Engineer: The site on UPF0235 protein Plav_1371, from Alphaproteobacteria, mixes greasy helical side chains with arginines and aspartates. How does a nanobody cover the former while satisfying the charges?

The target is MPLRPVSGGVSLRLRVTPRGGADRIDGLAADASGEPFLRVRVSAVAEKGKANDAVLKLLARALRLPRSAFAVASGEAGRTKSVTISGDTERLMADLGDWLAHLEKTPG

The starting nanobody, numbered sequentially, is EVQLQASGGGLVQAGGSLRLSCAASRSSDKILFEGWYRQAPGKQRELVASIFINGRTRYPDSVKGRFAISRDNAENTVYLQMNSLKPEDTAVYYCNTVTLQGEEFWGQGTQVTVSS

Predicted structure:
Amino acid sequence: MPLRPVSGGVSLRLRVTPRGGADRIDGLAADASGEPFLRVRVSAVAEKGKANDAVLKLLARALRLPRSAFAVASGEAGRTKSVTISGDTERLMADLGDWLAHLEKTPG
Amino acid sequence: EVQLQASGGGLVQAGGSLRLSCAASRSSDKILFEGWYRQAPGKQRELVASIFINGRTRYPDSVKGRFAISRDNAENTVYLQMNSLKPEDTAVYYCNTVTLQGEEFWGQGTQVTVSS
Repeated sequence: MPLRPVSGGVSLRLRVTPRGGADRIDGLAADASGEPFLRVRVSAVAEKGKANDAVLKLLARALRLPRSAFAVASGEAGRTKSVTISGDTERLMADLGDWLAHLEKTPG
Repeated sequence: EVQLQASGGGLVQAGGSLRLSCAASRSSDKILFEGWYRQAPGKQRELVASIFINGRTRYPDSVKGRFAISRDNAENTVYLQMNSLKPEDTAVYYCNTVTLQGEEFWGQGTQVTVSS
């Protein structure tokens, strides 16, 4: 699962495809070493900040959480990004875990 | 794409009840979230009931105990039962659906007017 608990919330591991024709969550995948990530596409261009902002807005809308709870933890790697979500860690792990489990079962 | 058809609004006396319906035009997508929002003139839109894919429901204190959301998966329809209505419940009510992929759809809204 690309979700892990952190102090003050959770961390979500994802990869972003800019200029993807839509804002949507494409499902779960794993990199060559088997590390899981969430595939996300956004219509926004790859310019720094725009694609990230679109990803945070998409996630906040989908999960019904305040936009202010979301932050990009790092983008230096360029291949995979981490998004932190502030809140009650136990509840976030449960709710987001259910969401990701349903995504894993849905062909996509 | 999914189209949402909201219905059931109208004029009702304080203390009365209404049941809103939100029918989806198709059922091919798995649904993460279904909710009812309302907006009165000059006010921000607010969530009044929601149901998540795991069946968990949520209500703000202003309607808790008076409103109930339910889902009929066979009919692709979500209901909002509104009891003990007050004039401050007067608003346009909108249904909202979010798929597992994060795609969001809104109904056109249905007017609820509660007179004293």

Analyst: Every structure and binding outcome here is computed, not measured. Each round is compared with the parent, the best design so far.

Engineer: Summarise the predicted consequence of F33Y with F52L.

Analyst: Greatly reduced binding. Both phenylalanines, in CDR1 and CDR2, rest against target Arg64. The variant has no reliable pose, so neither the added hydroxyl nor the lost ring can be singled out.

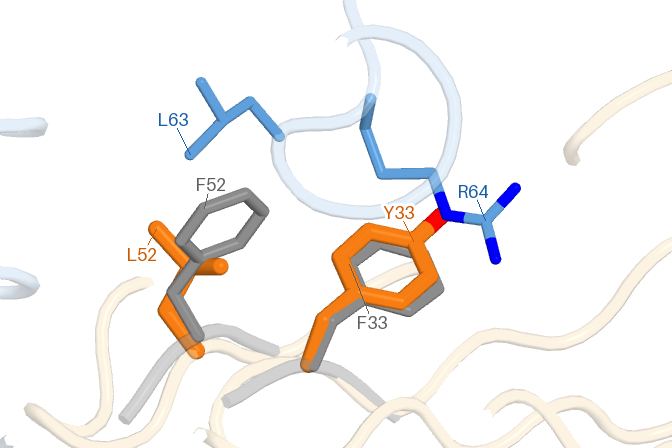
F33Y and F52L overlaid on the parent's pose near target Leu63 and Arg64, with old side chains gray, new ones orange and target residues blue. Only one of the repeated predictions is pictured each time, with dashes for its possible hydrogen bonds; only those that persist from model to model count as bonds in the text.

Engineer: Does E34T in CDR1 make a better binder?

Analyst: Yes, by prediction, and it is kept. Neither side chain steadily touches the target, though binder Asn54 gains a hydrogen bond to target Asp95. The effect is presumably indirect.

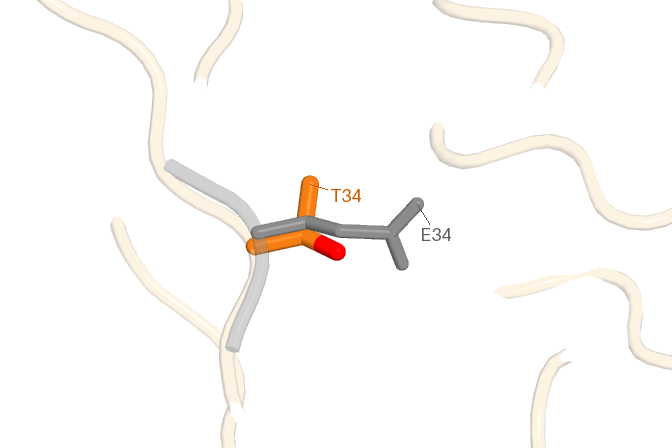
E34T, with no target residue close enough to draw.

Engineer: Tell me whether I53S, L100V and Q101N together bind better or worse.

Analyst: Far worse in the model, with no dependable pose. In the parent, Ile53 and Leu100 touch target His102, while Gln101 pairs backbones with target Ile25. Shortening all three may remove needed packing.

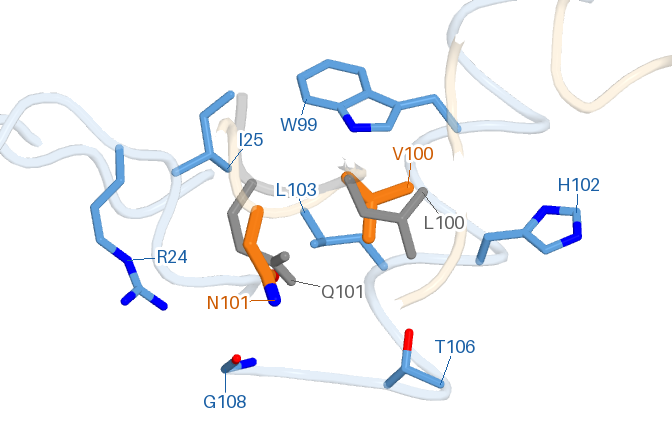
L100V and Q101N overlaid on the parent's pose near target Arg24, Ile25, Trp99 and His102.

Engineer: What is the expected affinity change for V98I with G102L in CDR3?

Analyst: An increase, and both carry forward. Ile98 meets target Ala62, as valine did. Leu102 trades glycine's backbone hydrogen bond to target Arg61 for a hydrophobic pocket of Ile25, Leu58, Leu59, Ala62 and Trp99. Filling it plausibly helps, though neither mutation is isolated.

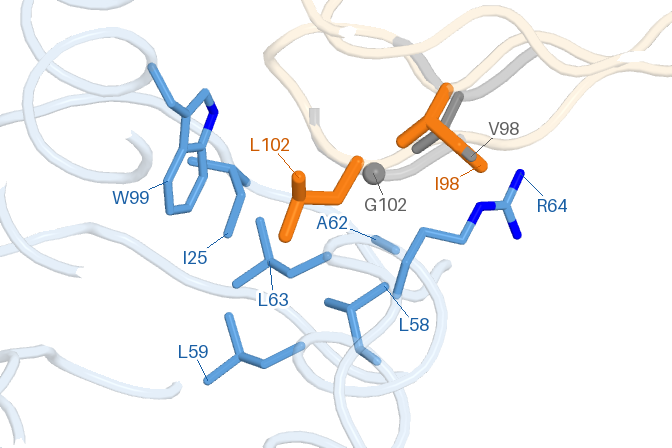
V98I and G102L near target Ile25, Leu58, Leu59, Ala62 and Trp99.

Engineer: Summarise the modelled effect of I53S with N54R in CDR2.

Analyst: Sharply reduced binding. Arg54 gives up asparagine's hydrogen bond to target Asp95 for a salt bridge with Asp98, but Ser53 only grazes target His102. The charge pair apparently cannot replace what is lost.

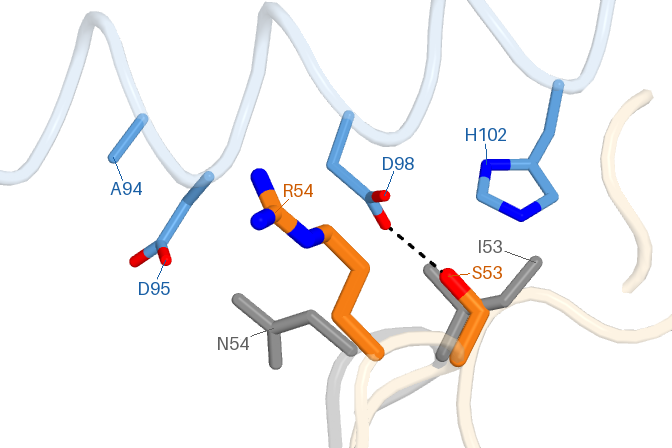
I53S and N54R near target Asp95, Asp98 and His102.

Engineer: Does R56S in CDR2 improve the binder?

Analyst: No, it is predicted to be about the same, so the parent stays. Serine loses arginine's salt bridge to target Asp95, suggesting that this bridge contributes little here.

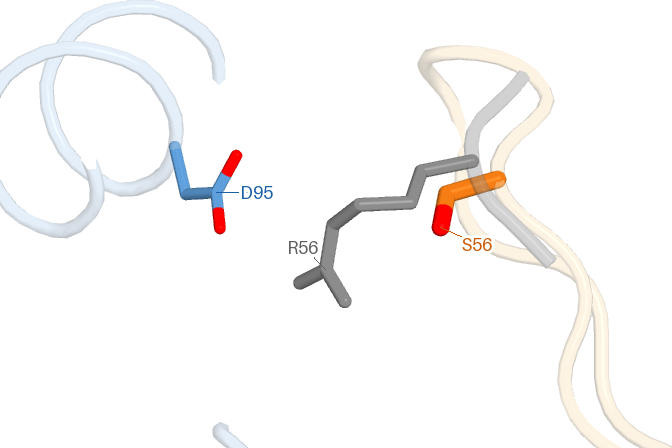
R56S beside target Asp95.

Engineer: Does I98F with E104Q leave binding better or worse?

Analyst: Much worse, the prediction says, and no pose is convincing. Phenylalanine may be too bulky against target Ala62, and neutral glutamine cannot keep the salt bridge from binder Glu104 to target Arg61. Either could be responsible.

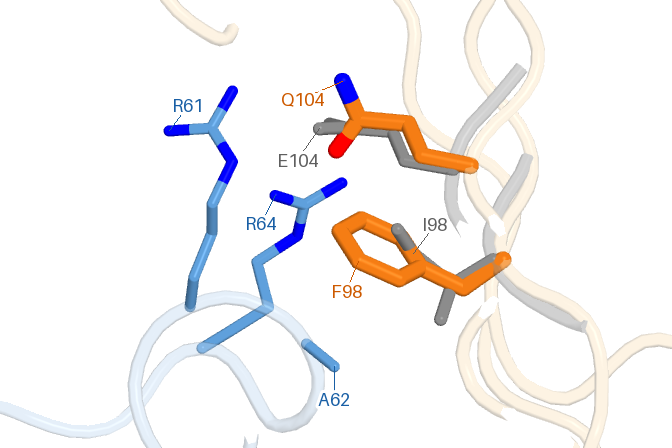
I98F and E104Q overlaid on the parent's pose near target Arg61, Ala62 and Arg64.

Engineer: What affinity change is expected from I53S, N54R and L102A?

Analyst: A decrease. Ser53 hydrogen-bonds to target His102, and Arg54 lies against Asp98. Ala102 restores the backbone bond to target Arg61 but reaches only Leu58 in the pocket. Less hydrophobic burial is a possible cause.

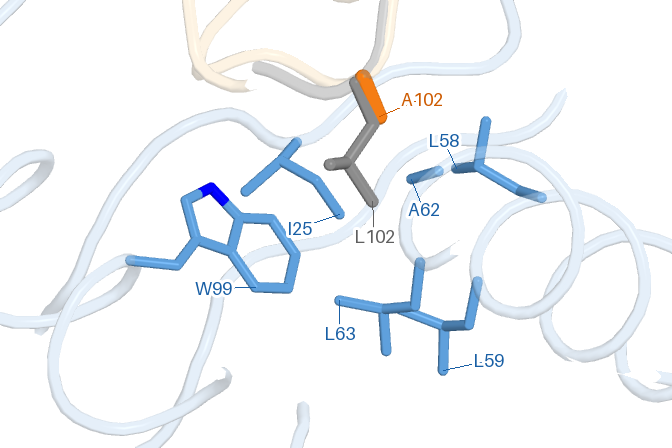
L102A near target Ile25, Leu58, Ala62 and Trp99.

Engineer: Summarise what I53N alone does.

Analyst: Predicted binding drops steeply. Asparagine scarcely reaches target Asp98 and His102, whereas isoleucine sat against the histidine ring. This single change suggests that position 53 needs nonpolar bulk, consistent with the serine variants.

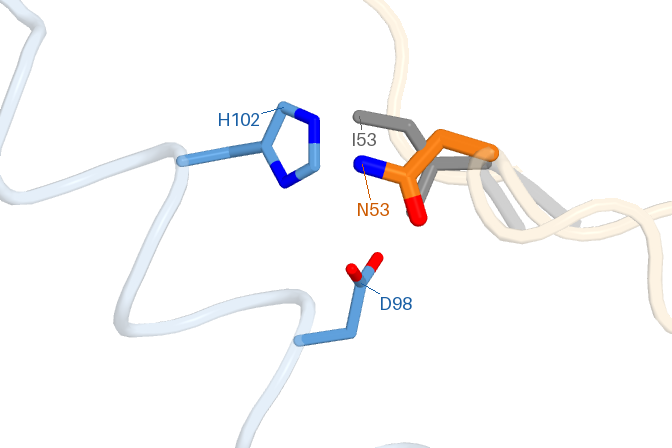
I53N near target Asp98 and His102.

Engineer: Do R58W and L102N make a better binder?

Analyst: No, a far worse one in the model, lacking a credible pose. Binder Arg58 only brushed target Arg64, and tryptophan may not fit there. Asn102 would put a polar amide in the greasy pocket. Their effects cannot be separated.

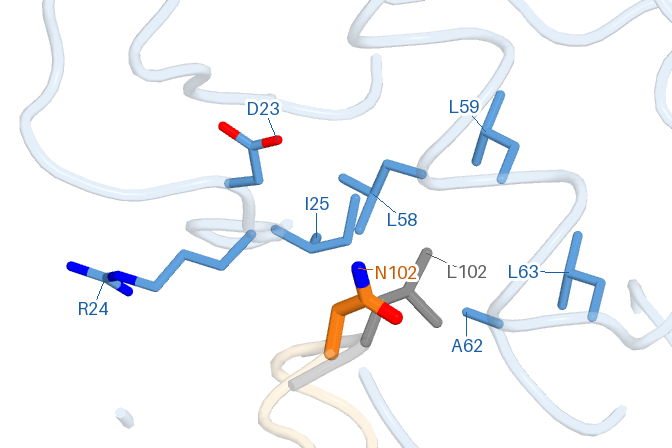
L102N overlaid on the parent's pose near target Ile25, Leu58, Leu59 and Ala62.

Engineer: Tell me whether L102F binds better or worse.

Analyst: Far worse, as computed. Phenylalanine keeps leucine's pocket partners and adds target Leu63, so the contacts don't explain it. The rigid ring may overfill the space.

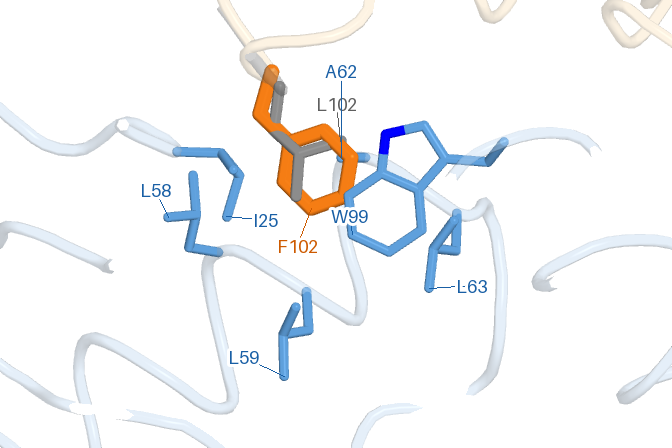
L102F near target Ile25, Leu58, Leu63 and Trp99.

Engineer: What is the expected affinity change for F33S, N54R and L102A?

Analyst: An increase, making this the parent. Ser33 replaces ring packing on target Arg64 with side-chain and backbone hydrogen bonds. Arg54 lies against target Asp98 and His102, while Ala102 touches Leu58 and Trp99 and bonds through its backbone to Arg61. Binder Arg56 and Arg58 gain salt bridges to target Asp98 and Asp95, respectively. N54R and L102A lost ground alongside I53S, so keeping Ile53, adding Ser33, or both probably makes the difference.

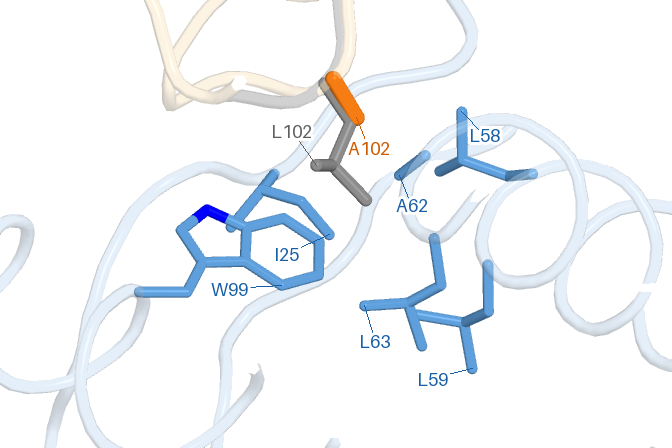
L102A near target Leu58, Ala62 and Trp99.

Engineer: Summarise the consequence of S33L.

Analyst: Reduced binding is predicted. Leucine leans on target Arg64 without serine's hydrogen bonds, and binder Asn96 loses its backbone bond to that arginine. A small polar residue seems to suit this spot better.

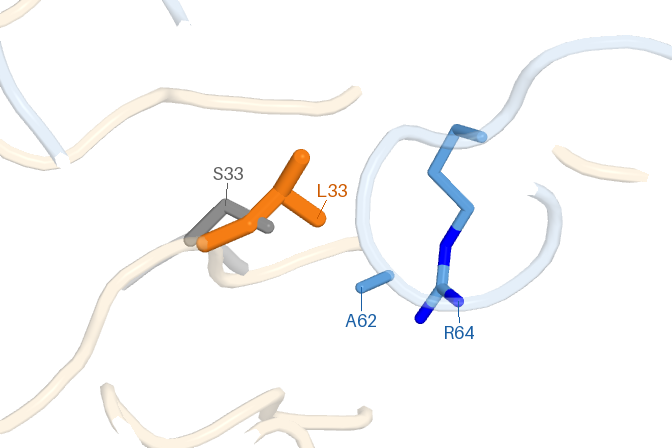
S33L near target Ala62 and Arg64.

Engineer: Do L32Q, Q101Y and A102D improve the binder?

Analyst: No, they are predicted to worsen it. Gln32 keeps target Trp99 but loses Ala62. Tyr101 retains the backbone pairing with target Ile25, and Asp102 gains a salt bridge to Arg61. Placing a charge beside target Leu58 may cost more than that bridge repays, but the mutations aren't isolated.

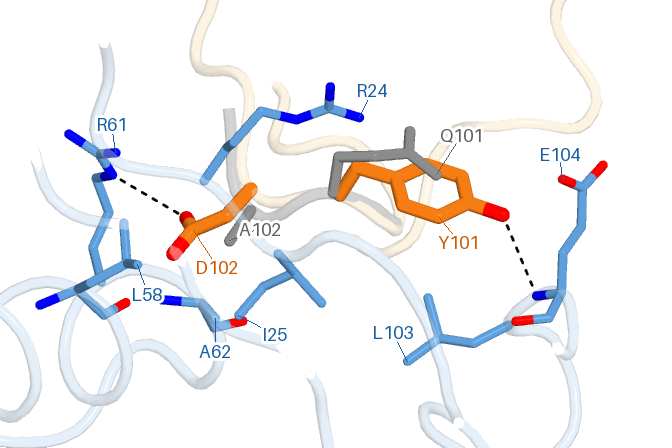
Q101Y and A102D near target Ile25, Leu58, Arg61 and Ala62.

Engineer: Do G35Y, F52V and R54I leave binding better or worse?

Analyst: Much worse by prediction, with no trustworthy pose. Tyrosine adds bulk where glycine skimmed target Arg64. Valine removes the ring lying on target Leu63 and Asp95, and isoleucine removes a positive charge beside Asp98. Any could contribute.

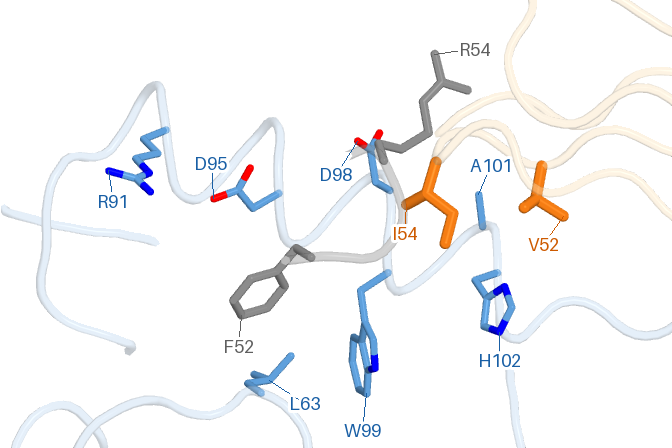
F52V and R54I near target Leu63, Asp95, Asp98 and His102.

Engineer: What affinity change is expected from R56H, N96W and Q101F?

Analyst: A large decrease. His56 hydrogen-bonds to target Asp95 but loses arginine's salt bridges. Phe101 spreads onto target Leu103 and Thr106. Trp96 merely rests against target Arg64, which loses hydrogen bonds from binder positions 33, 37 and 96. That broken network is a likely cause, though not an isolated one.

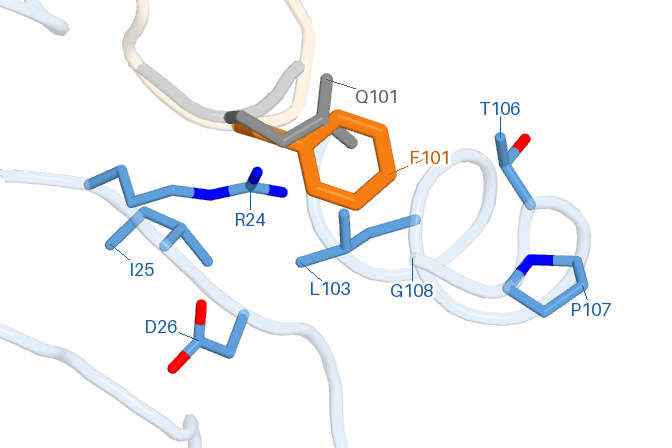
Q101F near target Arg24, Ile25, Leu103 and Thr106.

Engineer: Summarise the effect of L32I with N96D.

Analyst: Predicted binding is essentially unaltered, so the parent stays. Ile32 keeps target Trp99 but loses Ala62, and Asp96 exchanges hydrogen bonds to target Arg64 for a salt bridge. Both may be tolerated, or their effects may cancel.

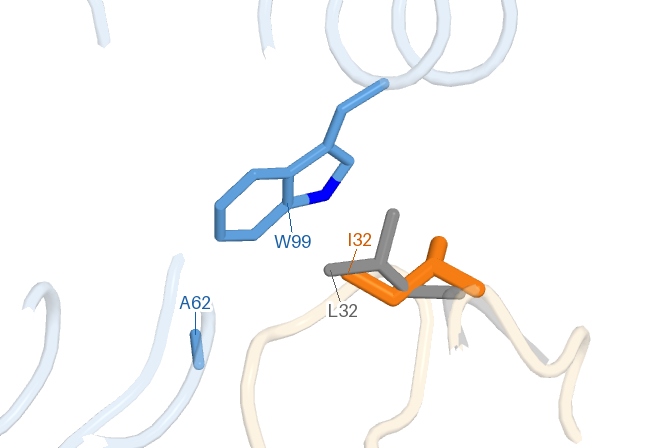
L32I near target Ala62 and Trp99.

Engineer: Which design is best overall?

Analyst: The one from round twelve, carrying F33S, E34T, N54R, V98I and G102A relative to the start. It has a confidently modelled interface and is predicted to bind far better than the starting nanobody.

Its sequence is EVQLQASGGGLVQAGGSLRLSCAASRSSDKILSTGWYRQAPGKQRELVASIFIRGRTRYPDSVKGRFAISRDNAENTVYLQMNSLKPEDTAVYYCNTITLQAEEFWGQGTQVTVSS

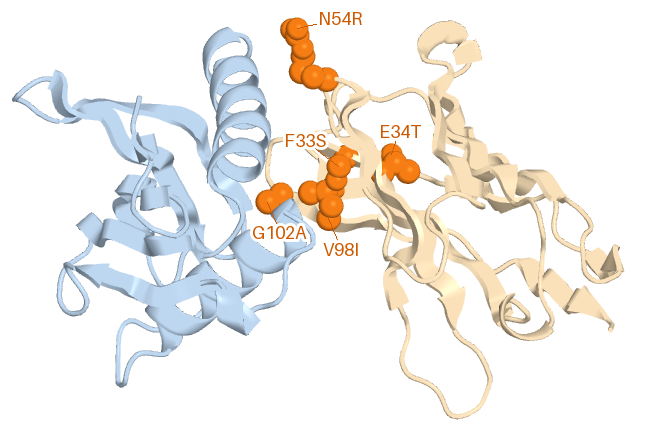
The final complex, with the target pale blue, the binder pale orange and side chains that differ from the start as orange spheres.

Engineer: What does this target want from a binder?

Analyst: The predictions favor hydrogen-bonding partners around target Arg64, supplied by binder Ser33, Tyr37 and Asn96. They also favor nonpolar packing, most clearly from Ile53 on target His102. Binder Leu32, Phe52, Ile98 and Leu100 cover more of the helical surface, although their individual importance is untested.

At binder position 102, the best designs put alanine or leucine against target Leu58 and Trp99. Beside it, Gln101 pairs backbones with target Ile25, and binder Glu104 neutralises target Arg61. CDR2 arginines complement target Asp95 and Asp98, though Arg56 looked dispensable in an earlier parent.

The predictions argue against a small polar residue at binder position 53, leucine at 33 and phenylalanine at 102. With less certainty, they disfavor polar side chains at 102 and bulky rings at 35, 96 or 98. Extra contacts or a new salt bridge do not by themselves promise better predicted binding.